The target is the mRNA interferase RelE from Pseudomonadota: MTIYSLDIPEVVRDELYALDYSVAERFVKKLRKILHNPHVPKNKLRGLPNCYKIKLRDDGIRGVYQVHDQEITVLLIAVCKRDKSAVYETAKDRL

The starting binder is a nanobody, numbered sequentially along its chain: QVQLVESGGGLVQPGRSLRLSCAASGYSGKPIWAAWYRQAPGKQRELVASILFGVIANYADSVKGRFTISRDNGKNTVYLQMNSLKPEDTAVYYCNVNGSSYWGQGTQVTVSS

Folding the sequences together gives this model.
Amino acid sequence: MTIYSLDIPEVVRDELYALDYSVAERFVKKLRKILHNPHVPKNKLRGLPNCYKIKLRDDGIRGVYQVHDQEITVLLIAVCKRDKSAVYETAKDRL
Amino acid sequence: QVQLVESGGGLVQPGRSLRLSCAASGYSGKPIWAAWYRQAPGKQRELVASILFGVIANYADSVKGRFTISRDNGKNTVYLQMNSLKPEDTAVYYCNVNGSSYWGQGTQVTVSS
């Protein structure tokens, strides 16, 4: 069982920096667990290849990541708060 | 004022280890992302390792399995443990916090017989 690497483009790092520190830290801890098994069928997004949603329910944070199995890498595509359609549209624009 | 002070470099033989430290202060907000870069003479500065919140680390392929990035939660200090050093690792090593445009003077690492 291989742990996936996480790739976070600068634009997405900026989105994380905009969150409260403790909220962003909780989000990243959830990402770490996902890196052990990033294919989560119930979170798979239709219309975006190998993309999955991730959310921090109590904080209203949503994200989209893409799994690259050949590179054993998870690419974080977008993170935002409280606007589901915004994060999905942002992810489509970045893919 | 952002202030980054790198230390721990030196001259070592191939196969040896060094531990670099970066003391970071004066940045706006809290340090979410930290990284080590290196720059060899005549080359561009390249990312060596990064760590997000002390939780998720990434490494350049050339150092995977040999280098470990970590950070001290209480001291705003970022570390790079460099094992099995090779002549190709010779460079000035710089740390960065949150992608800041501010850079320290770096610390020289020289790996030579």
């Amino acid at each position: 069982m291989t742990i996936y690497s996480l790739d976070i483009p600068e634009v997405v790092r900026d989105e994380l920096y905009a969150l409260d520190y403790s909220v962003a830290e909780r989000f990243v801890k959830k990402l770490r667990k996902i890196l052990h098994n990033p294919h989560v069928p119930k979170n798979k997004l239709r219309g975006l290849p190998n993309c999955y949603k991730i959310k921090l329910r109590d904080d209203g944070i949503r994200g989209v990541y893409q799994v690259h199995d050949q590179e054993i890498t998870v690419l974080l595509i977008a993170v935002c708060k409280r606007d589901k359609s915004a994060v999905y549209e942002t992810a489509k624009d970045r893919l | 004022q952002v202030q980054l002070v790198e230390s721990g470099g030196g001259l070592v033989q191939p196969g040896r280890s060094l531990r670099l430290s970066c003391a970071a202060s004066g940045y706006s907000g809290k340090p979410i992302w930290a990284a080590w870069y290196r720059q060899a003479p005549g080359k561009q500065r390249e990312l060596v390792a990064s760590i997000l919140f002390g939780v998720i680390a990434n490494y350049a392929d050339s150092v995977k399995g040999r280098f470990t990035i970590s950070r001290d939660n209480g001291k705003n200090t970022v570390y790079l443990q460099m094992n099995s050093l090779k002549p190709e690792d010779t460079a000035v090593y710089y740390c960065n916090v949150n992608g800041s445009s501010y850079w320290g003077q770096g610390t020289q690492v020289t790996v030579s017989s």

All structures and binding outcomes here are computed predictions, and none has been measured in an experiment.

## I56L

In the binder's CDR2, I56 lies against target L6, V28, L31, R32 and L35. Would the binder bind better or worse after I56L?

Worse, according to the prediction, so the starting design remains the parent. The mutant cannot be placed reliably on RelE. Leucine is as large and as hydrophobic as isoleucine, which suggests that this mostly nonpolar patch is sensitive to where the side chain branches.

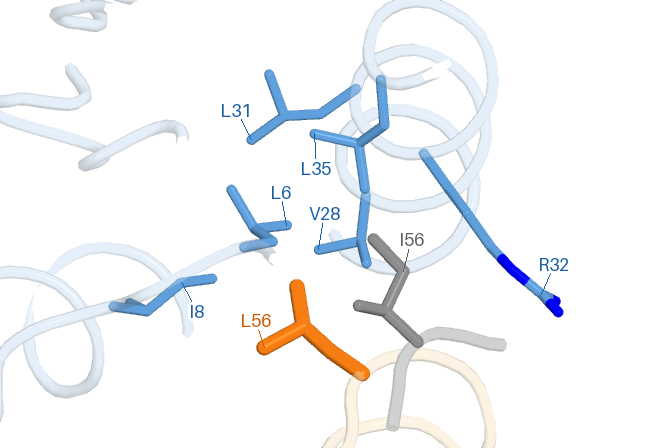
I56L, with the old side chain in gray, the new one in orange, and target L6, I8, V28, L31, R32 and L35 in blue. Only one of the repeated predictions is pictured each time, with dashes for its possible hydrogen bonds; some don't hold up in repeat predictions, and the text doesn't count them.

## F53D

F53, also in CDR2, rests on the target's helical residues Y21, A24, E25 and V28. Were the binder to carry F53D, how would it fare against the parent?

Likely worse, and the edit is dropped. No dependable bound arrangement emerges. Aspartate probably gives up nonpolar packing while bringing a negative charge close to target E25.

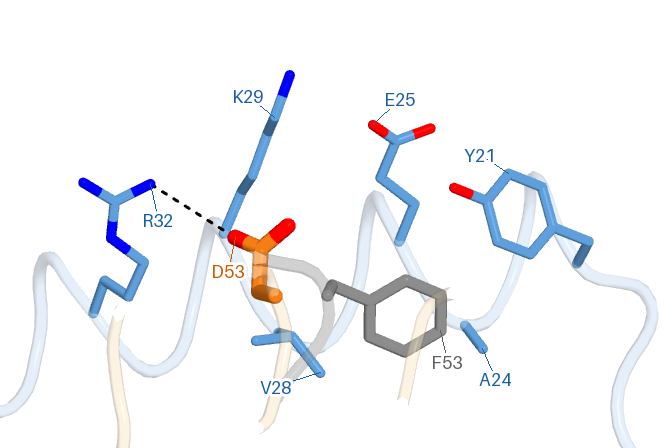
F53D beside target Y21, A24, E25 and V28.

## W33Y/I56L/N58G

Binder W33 touches target R13 and Y17, binder I56 sits in the patch around target V28, and binder N58 hydrogen-bonds to the backbone of target L6. Is W33Y/I56L/N58G worth making?

Probably not, since binding is predicted to fall. The parent stays, and the mutant's contacts are uncertain. I56L is unfavorable alone and may account for the loss, so little can be said about the other two edits.

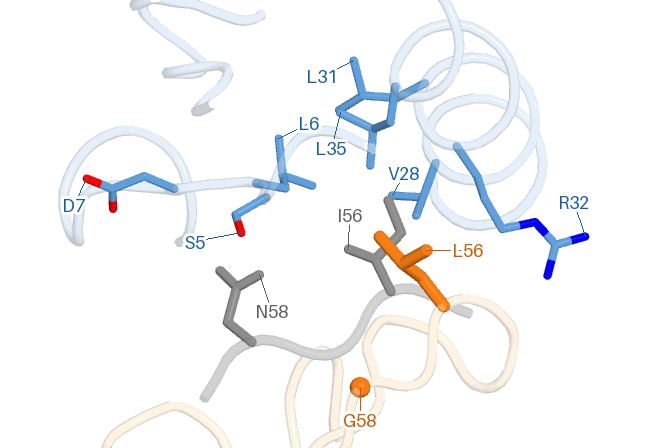
I56L and N58G, with target residues including L6, V28, L31 and L35.

## G99F

G99 in the binder's CDR3 only grazes target Y17. Will the target be bound less tightly after G99F?

Yes, weaker binding is predicted, and the edit is not kept. The mutant finds no clear seat on RelE. A phenyl ring may be too bulky for the space beside target R13 and Y17.

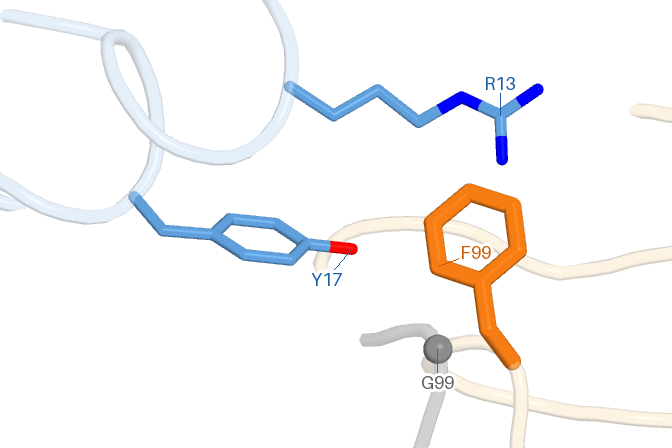
G99F near target R13 and Y17.

## G99T

Starting again from binder G99 and its faint contact with target Y17, does G99T improve or worsen binding?

It is predicted to improve it, and this mutant becomes the parent. T99 leans on target E10 and hydrogen-bonds to target R13 and Y17. A small side chain with a hydroxyl seems to suit this polar spot, reaching partners that glycine cannot without the bulk of phenylalanine.

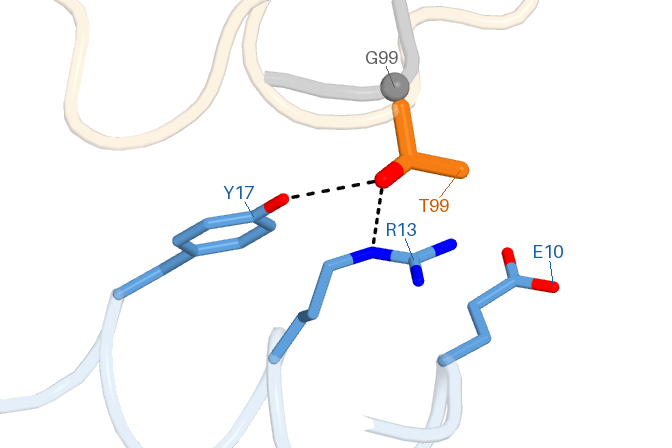
G99T with target E10, R13 and Y17.

## I32E

I32 in the binder's CDR1 nestles against target Y17 and Y21. Does the I32E mutant retain less affinity than the parent?

Yes, it is expected to retain far less, so isoleucine stays. The modelled complex is too uncertain to show new contacts. The likely cost is putting a charge, which prefers water, where a hydrophobic side chain covers two aromatic rings.

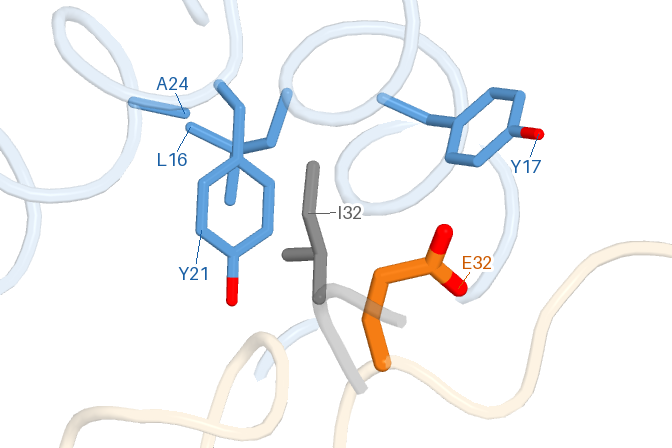
I32E among target L16, Y17, Y21 and A24.

## L52I

L52 in the binder's CDR2 touches target I8 and V28. Would binding be better or worse after L52I?

Worse, the prediction says, and the parent is unchanged. I52 still touches target I8 and V28, so the contacts do not explain the loss.

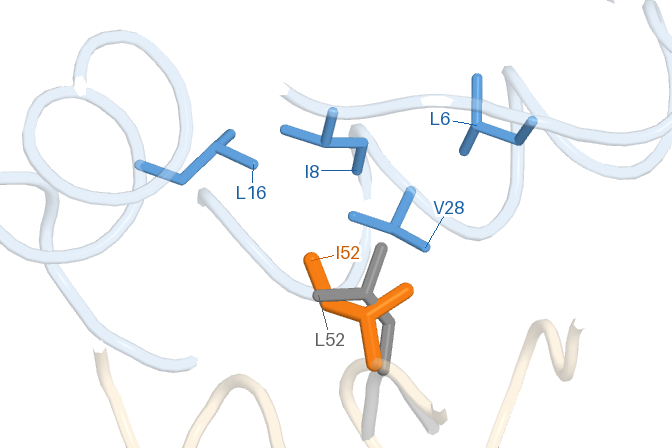
L52I with target L6, I8, L16 and V28.

## I56Y

Binder I56 spans target L6, V28, L31, R32 and L35. How would a binder carrying I56Y fare relative to the parent?

Likely far worse, and the edit is discarded. Of those partners, Y56 keeps only R32, and neighboring binder V55 loses its packing against target V28 and R32. The large ring apparently cannot fit where isoleucine does and displaces this part of the loop.

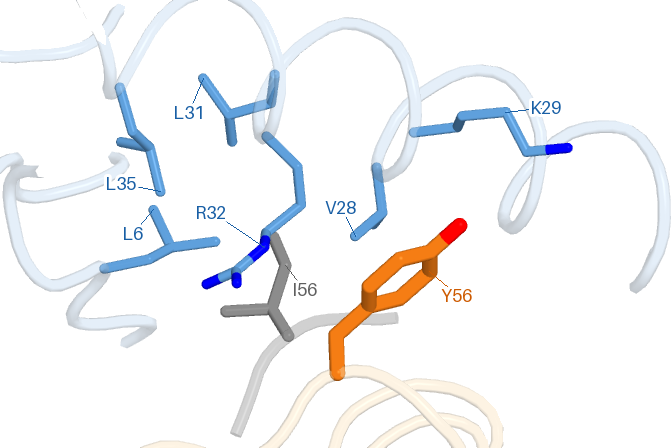
I56Y with target residues including L6, V28, R32 and L35.

## T99Y

Binder T99 contacts target E10 and hydrogen-bonds to target R13 and Y17. Is T99Y worth a try?

Probably not, as binding is predicted to fall steeply. Threonine stays, and the mutant has no trustworthy placement. Tyrosine also offers a hydroxyl, but at the far end of a ring. Together with G99F, this suggests that aromatic side chains are too large here.

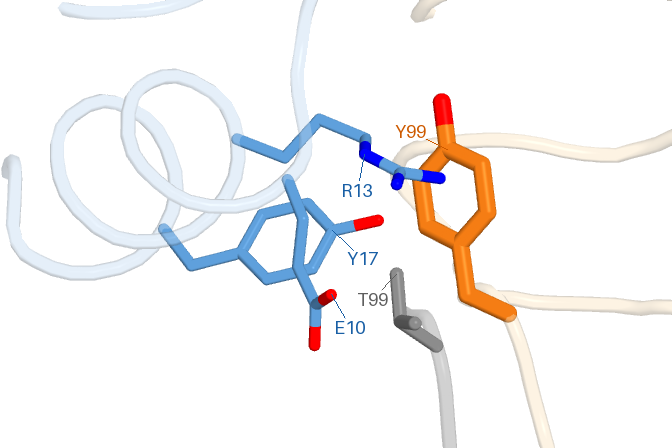
T99Y beside target E10, R13 and Y17.

## I32T/I56Q/T99S

Binder I32 covers target Y17 and Y21, binder I56 occupies the patch around target V28, and binder T99 engages target E10, R13 and Y17. Will RelE be held less tightly after I32T/I56Q/T99S?

Yes, far less tightly by prediction, and none of the edits is kept. No reliable complex is found. Making two hydrophobic contact residues polar is a plausible cause, though their effects cannot be separated from each other or from that of T99S.

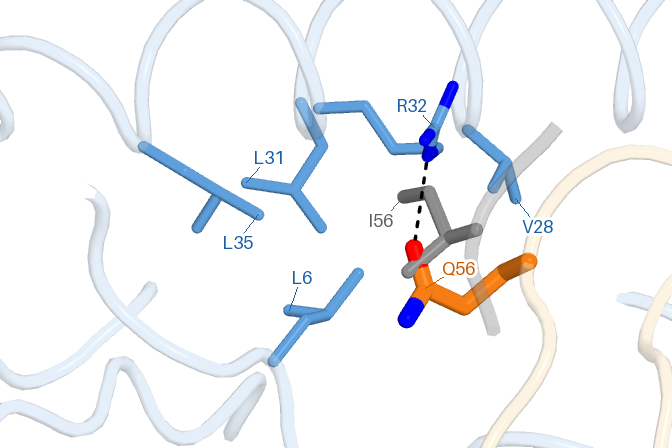
I56Q with target L6, V28, L31, R32 and L35.

## F53V

The ring of binder F53 lies across target Y21, A24, E25 and V28. Does F53V improve or worsen binding?

It improves the computed binding and is carried into the new parent. V53 keeps all those partners and adds a hydrogen bond from its backbone to target Y21, while binder I32 gains contact with target L16. A smaller side chain may let the loop settle closer, and valine, unlike aspartate, keeps the position nonpolar.

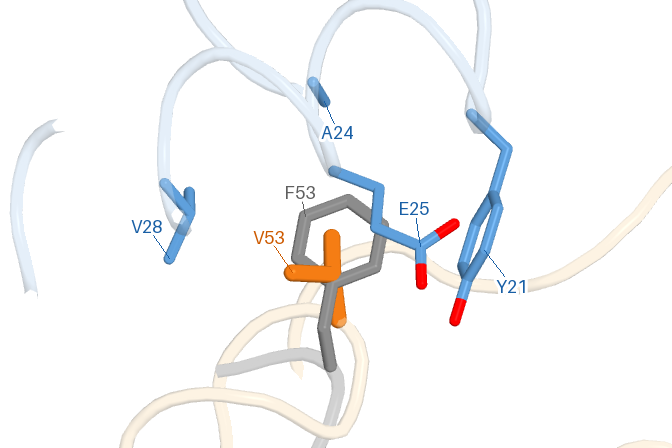
F53V against target Y21, A24, E25 and V28.

## K30R/W33G/V53G

Binder K30 touches target Y21, and binder W33 touches target R13 and Y17. Binder V53 meets target Y21, A24, E25 and V28. Does the K30R/W33G/V53G mutant retain less affinity than the parent?

Yes, its predicted affinity is much lower, and the parent stands. R30 still reaches target Y21, but G33 only brushes target Y17, and G53 hardly meets target E25 and V28. Elsewhere, binder I32 trades target L16 for E25, binder V55 and I56 gain contacts, and binder T99 loses target E10. Removing two nonpolar side chains probably outweighs the gains, although no single edit can be blamed.

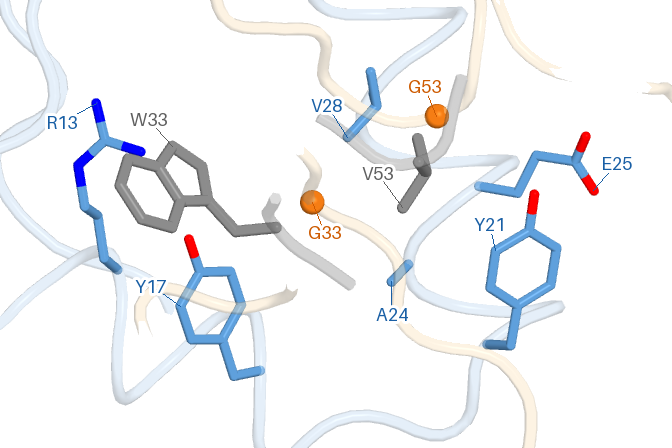
V53G and W33G with target R13, Y17, Y21, A24, E25 and V28.

## I32Y/N98D/T99V

Binder I32 now contacts target L16, Y17, Y21 and A24. Binder N98 rests against target Y17, while binder T99 hydrogen-bonds to that tyrosine and touches target E10. Would the binder do better or worse after I32Y/N98D/T99V?

Much worse, by prediction, so all three edits are dropped. How the mutant would sit is unresolved. Crowding at position 32, a new charge at 98 and the missing hydroxyl at 99 could each contribute.

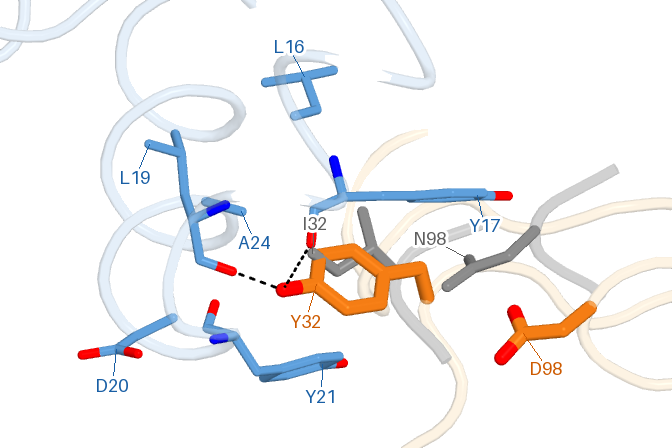
I32Y and N98D with target residues including L16, Y17, Y21 and A24.

## G29K/W33L/A34M

In the binder's CDR1, G29 and A34 make no lasting contact with RelE, while W33 lies against target R13 and Y17. Were the binder to carry G29K/W33L/A34M, how would it compare with the parent?

Likely better, and this mutant takes over as parent. K29 lies against target Y17, hydrogen-bonds to it through its own backbone, and also bonds to the backbone of target Y17 and L19. L33 only skims target R13, and M34 makes no stable contact.

The wider interface shifts too. Binder I32 reaches target R13, and binder V55 and R71 gain hydrogen bonds to target R32 and Y21, respectively. Binder L52 lets go of target L16, and binder I56 and N58 lose target L6. Lysine's ability to reach backbone carbonyls is an appealing explanation, but the gain belongs to the three edits together.

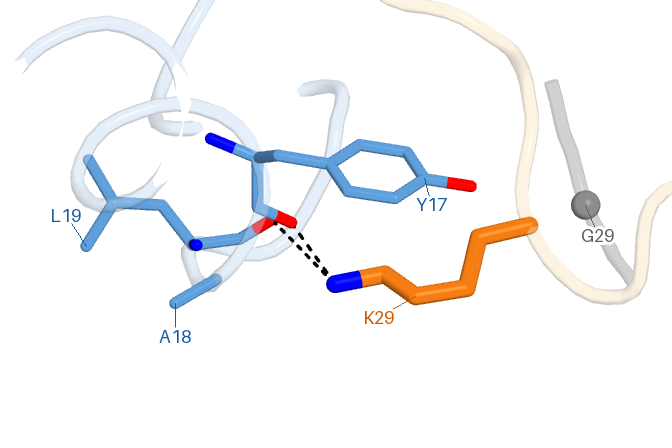
G29K beside target Y17, A18 and L19.

## G54N

G54 in the binder's CDR2 makes only glancing contact with target Y21. Is G54N worth it?

Probably, yes. A gain in binding is predicted, and the edit joins the parent. N54 hydrogen-bonds to target Y21 through its backbone, so asparagine may help by shaping the loop. Binder I32 shifts from target R13 and L16 toward Y21 and A24, and binder L33 gains packing against target Y17 as binder K29 loses it.

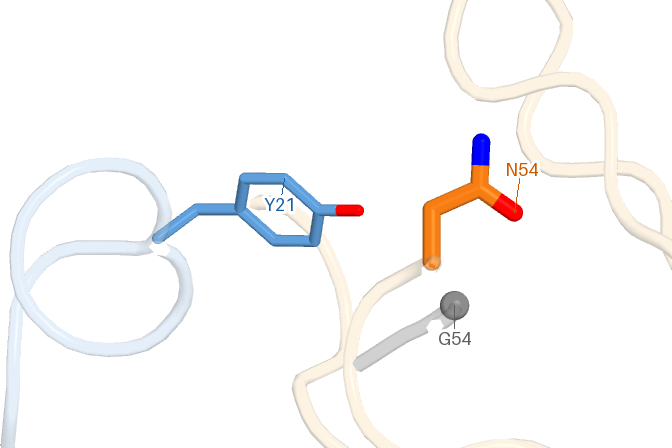
G54N next to target Y21.

## I32P

In this parent, binder I32 sits against target Y17, Y21 and A24. Will the target be bound less tightly after I32P?

Yes, far weaker binding is expected, and isoleucine is retained. P32 touches only target Y17. Binder L33 loses that tyrosine, and binder N54 and N73 lose their hydrogen bonds to target Y21, although binder L52 gains target I8. Proline's short reach and constrained backbone probably disturb the fit around both tyrosines.

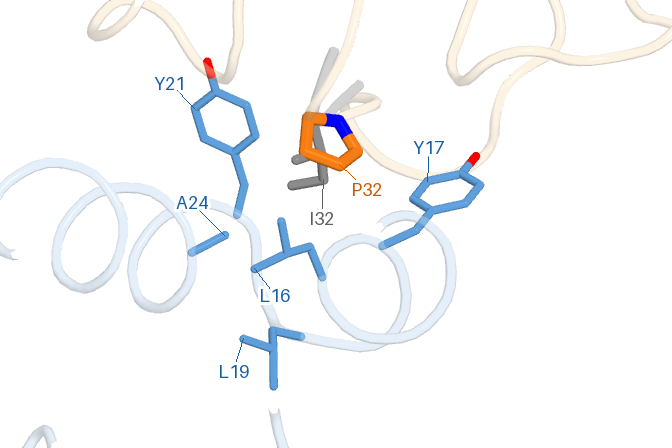
I32P with target L16, Y17, L19, Y21 and A24.

## What does RelE want from a binder?

The best design carries G29K/W33L/A34M/F53V/G54N/G99T. It is predicted to bind far better than the start, with a confidently modelled interface.

Its sequence is: QVQLVESGGGLVQPGRSLRLSCAASGYSKKPILMAWYRQAPGKQRELVASILVNVIANYADSVKGRFTISRDNGKNTVYLQMNSLKPEDTAVYYCNVNTSSYWGQGTQVTVSS

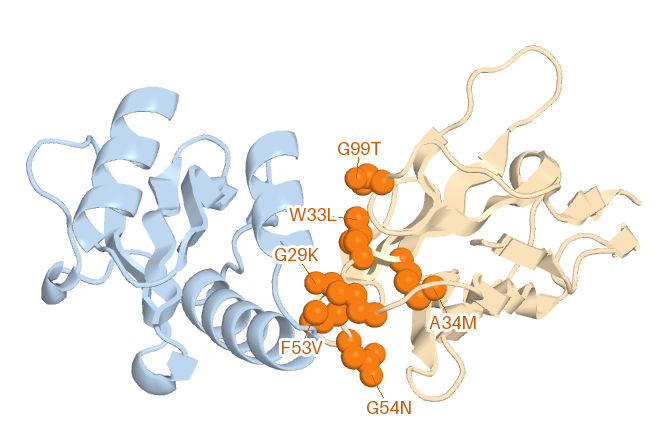
The whole final complex, with the target in pale blue, the binder in pale orange, and side chains that differ from the start as orange spheres.

The predictions favor a binder that surrounds target Y17 and Y21. Binder I32 bridges the two, with L33, N98 and T99 around the first and K30, V53, N54 and framework N73 around the second. They favor small, hydrogen-bonding threonine at binder position 99 and asparagine over glycine at 54. Lysine at 29 bonds to the backbone of target Y17, A18 and L19, though its benefit is seen only alongside W33L/A34M.

Along the target helix around V28, the preference is for aliphatic CDR2 side chains of particular shapes: leucine at 52, valine at 53 and isoleucine at 56, supported by binder V55. Even swapping leucine and isoleucine at 52 or 56 lowers predicted binding. The other binder changes to avoid are acidic residues at 32 or 53, proline at 32, and aromatic rings at 56 or 99.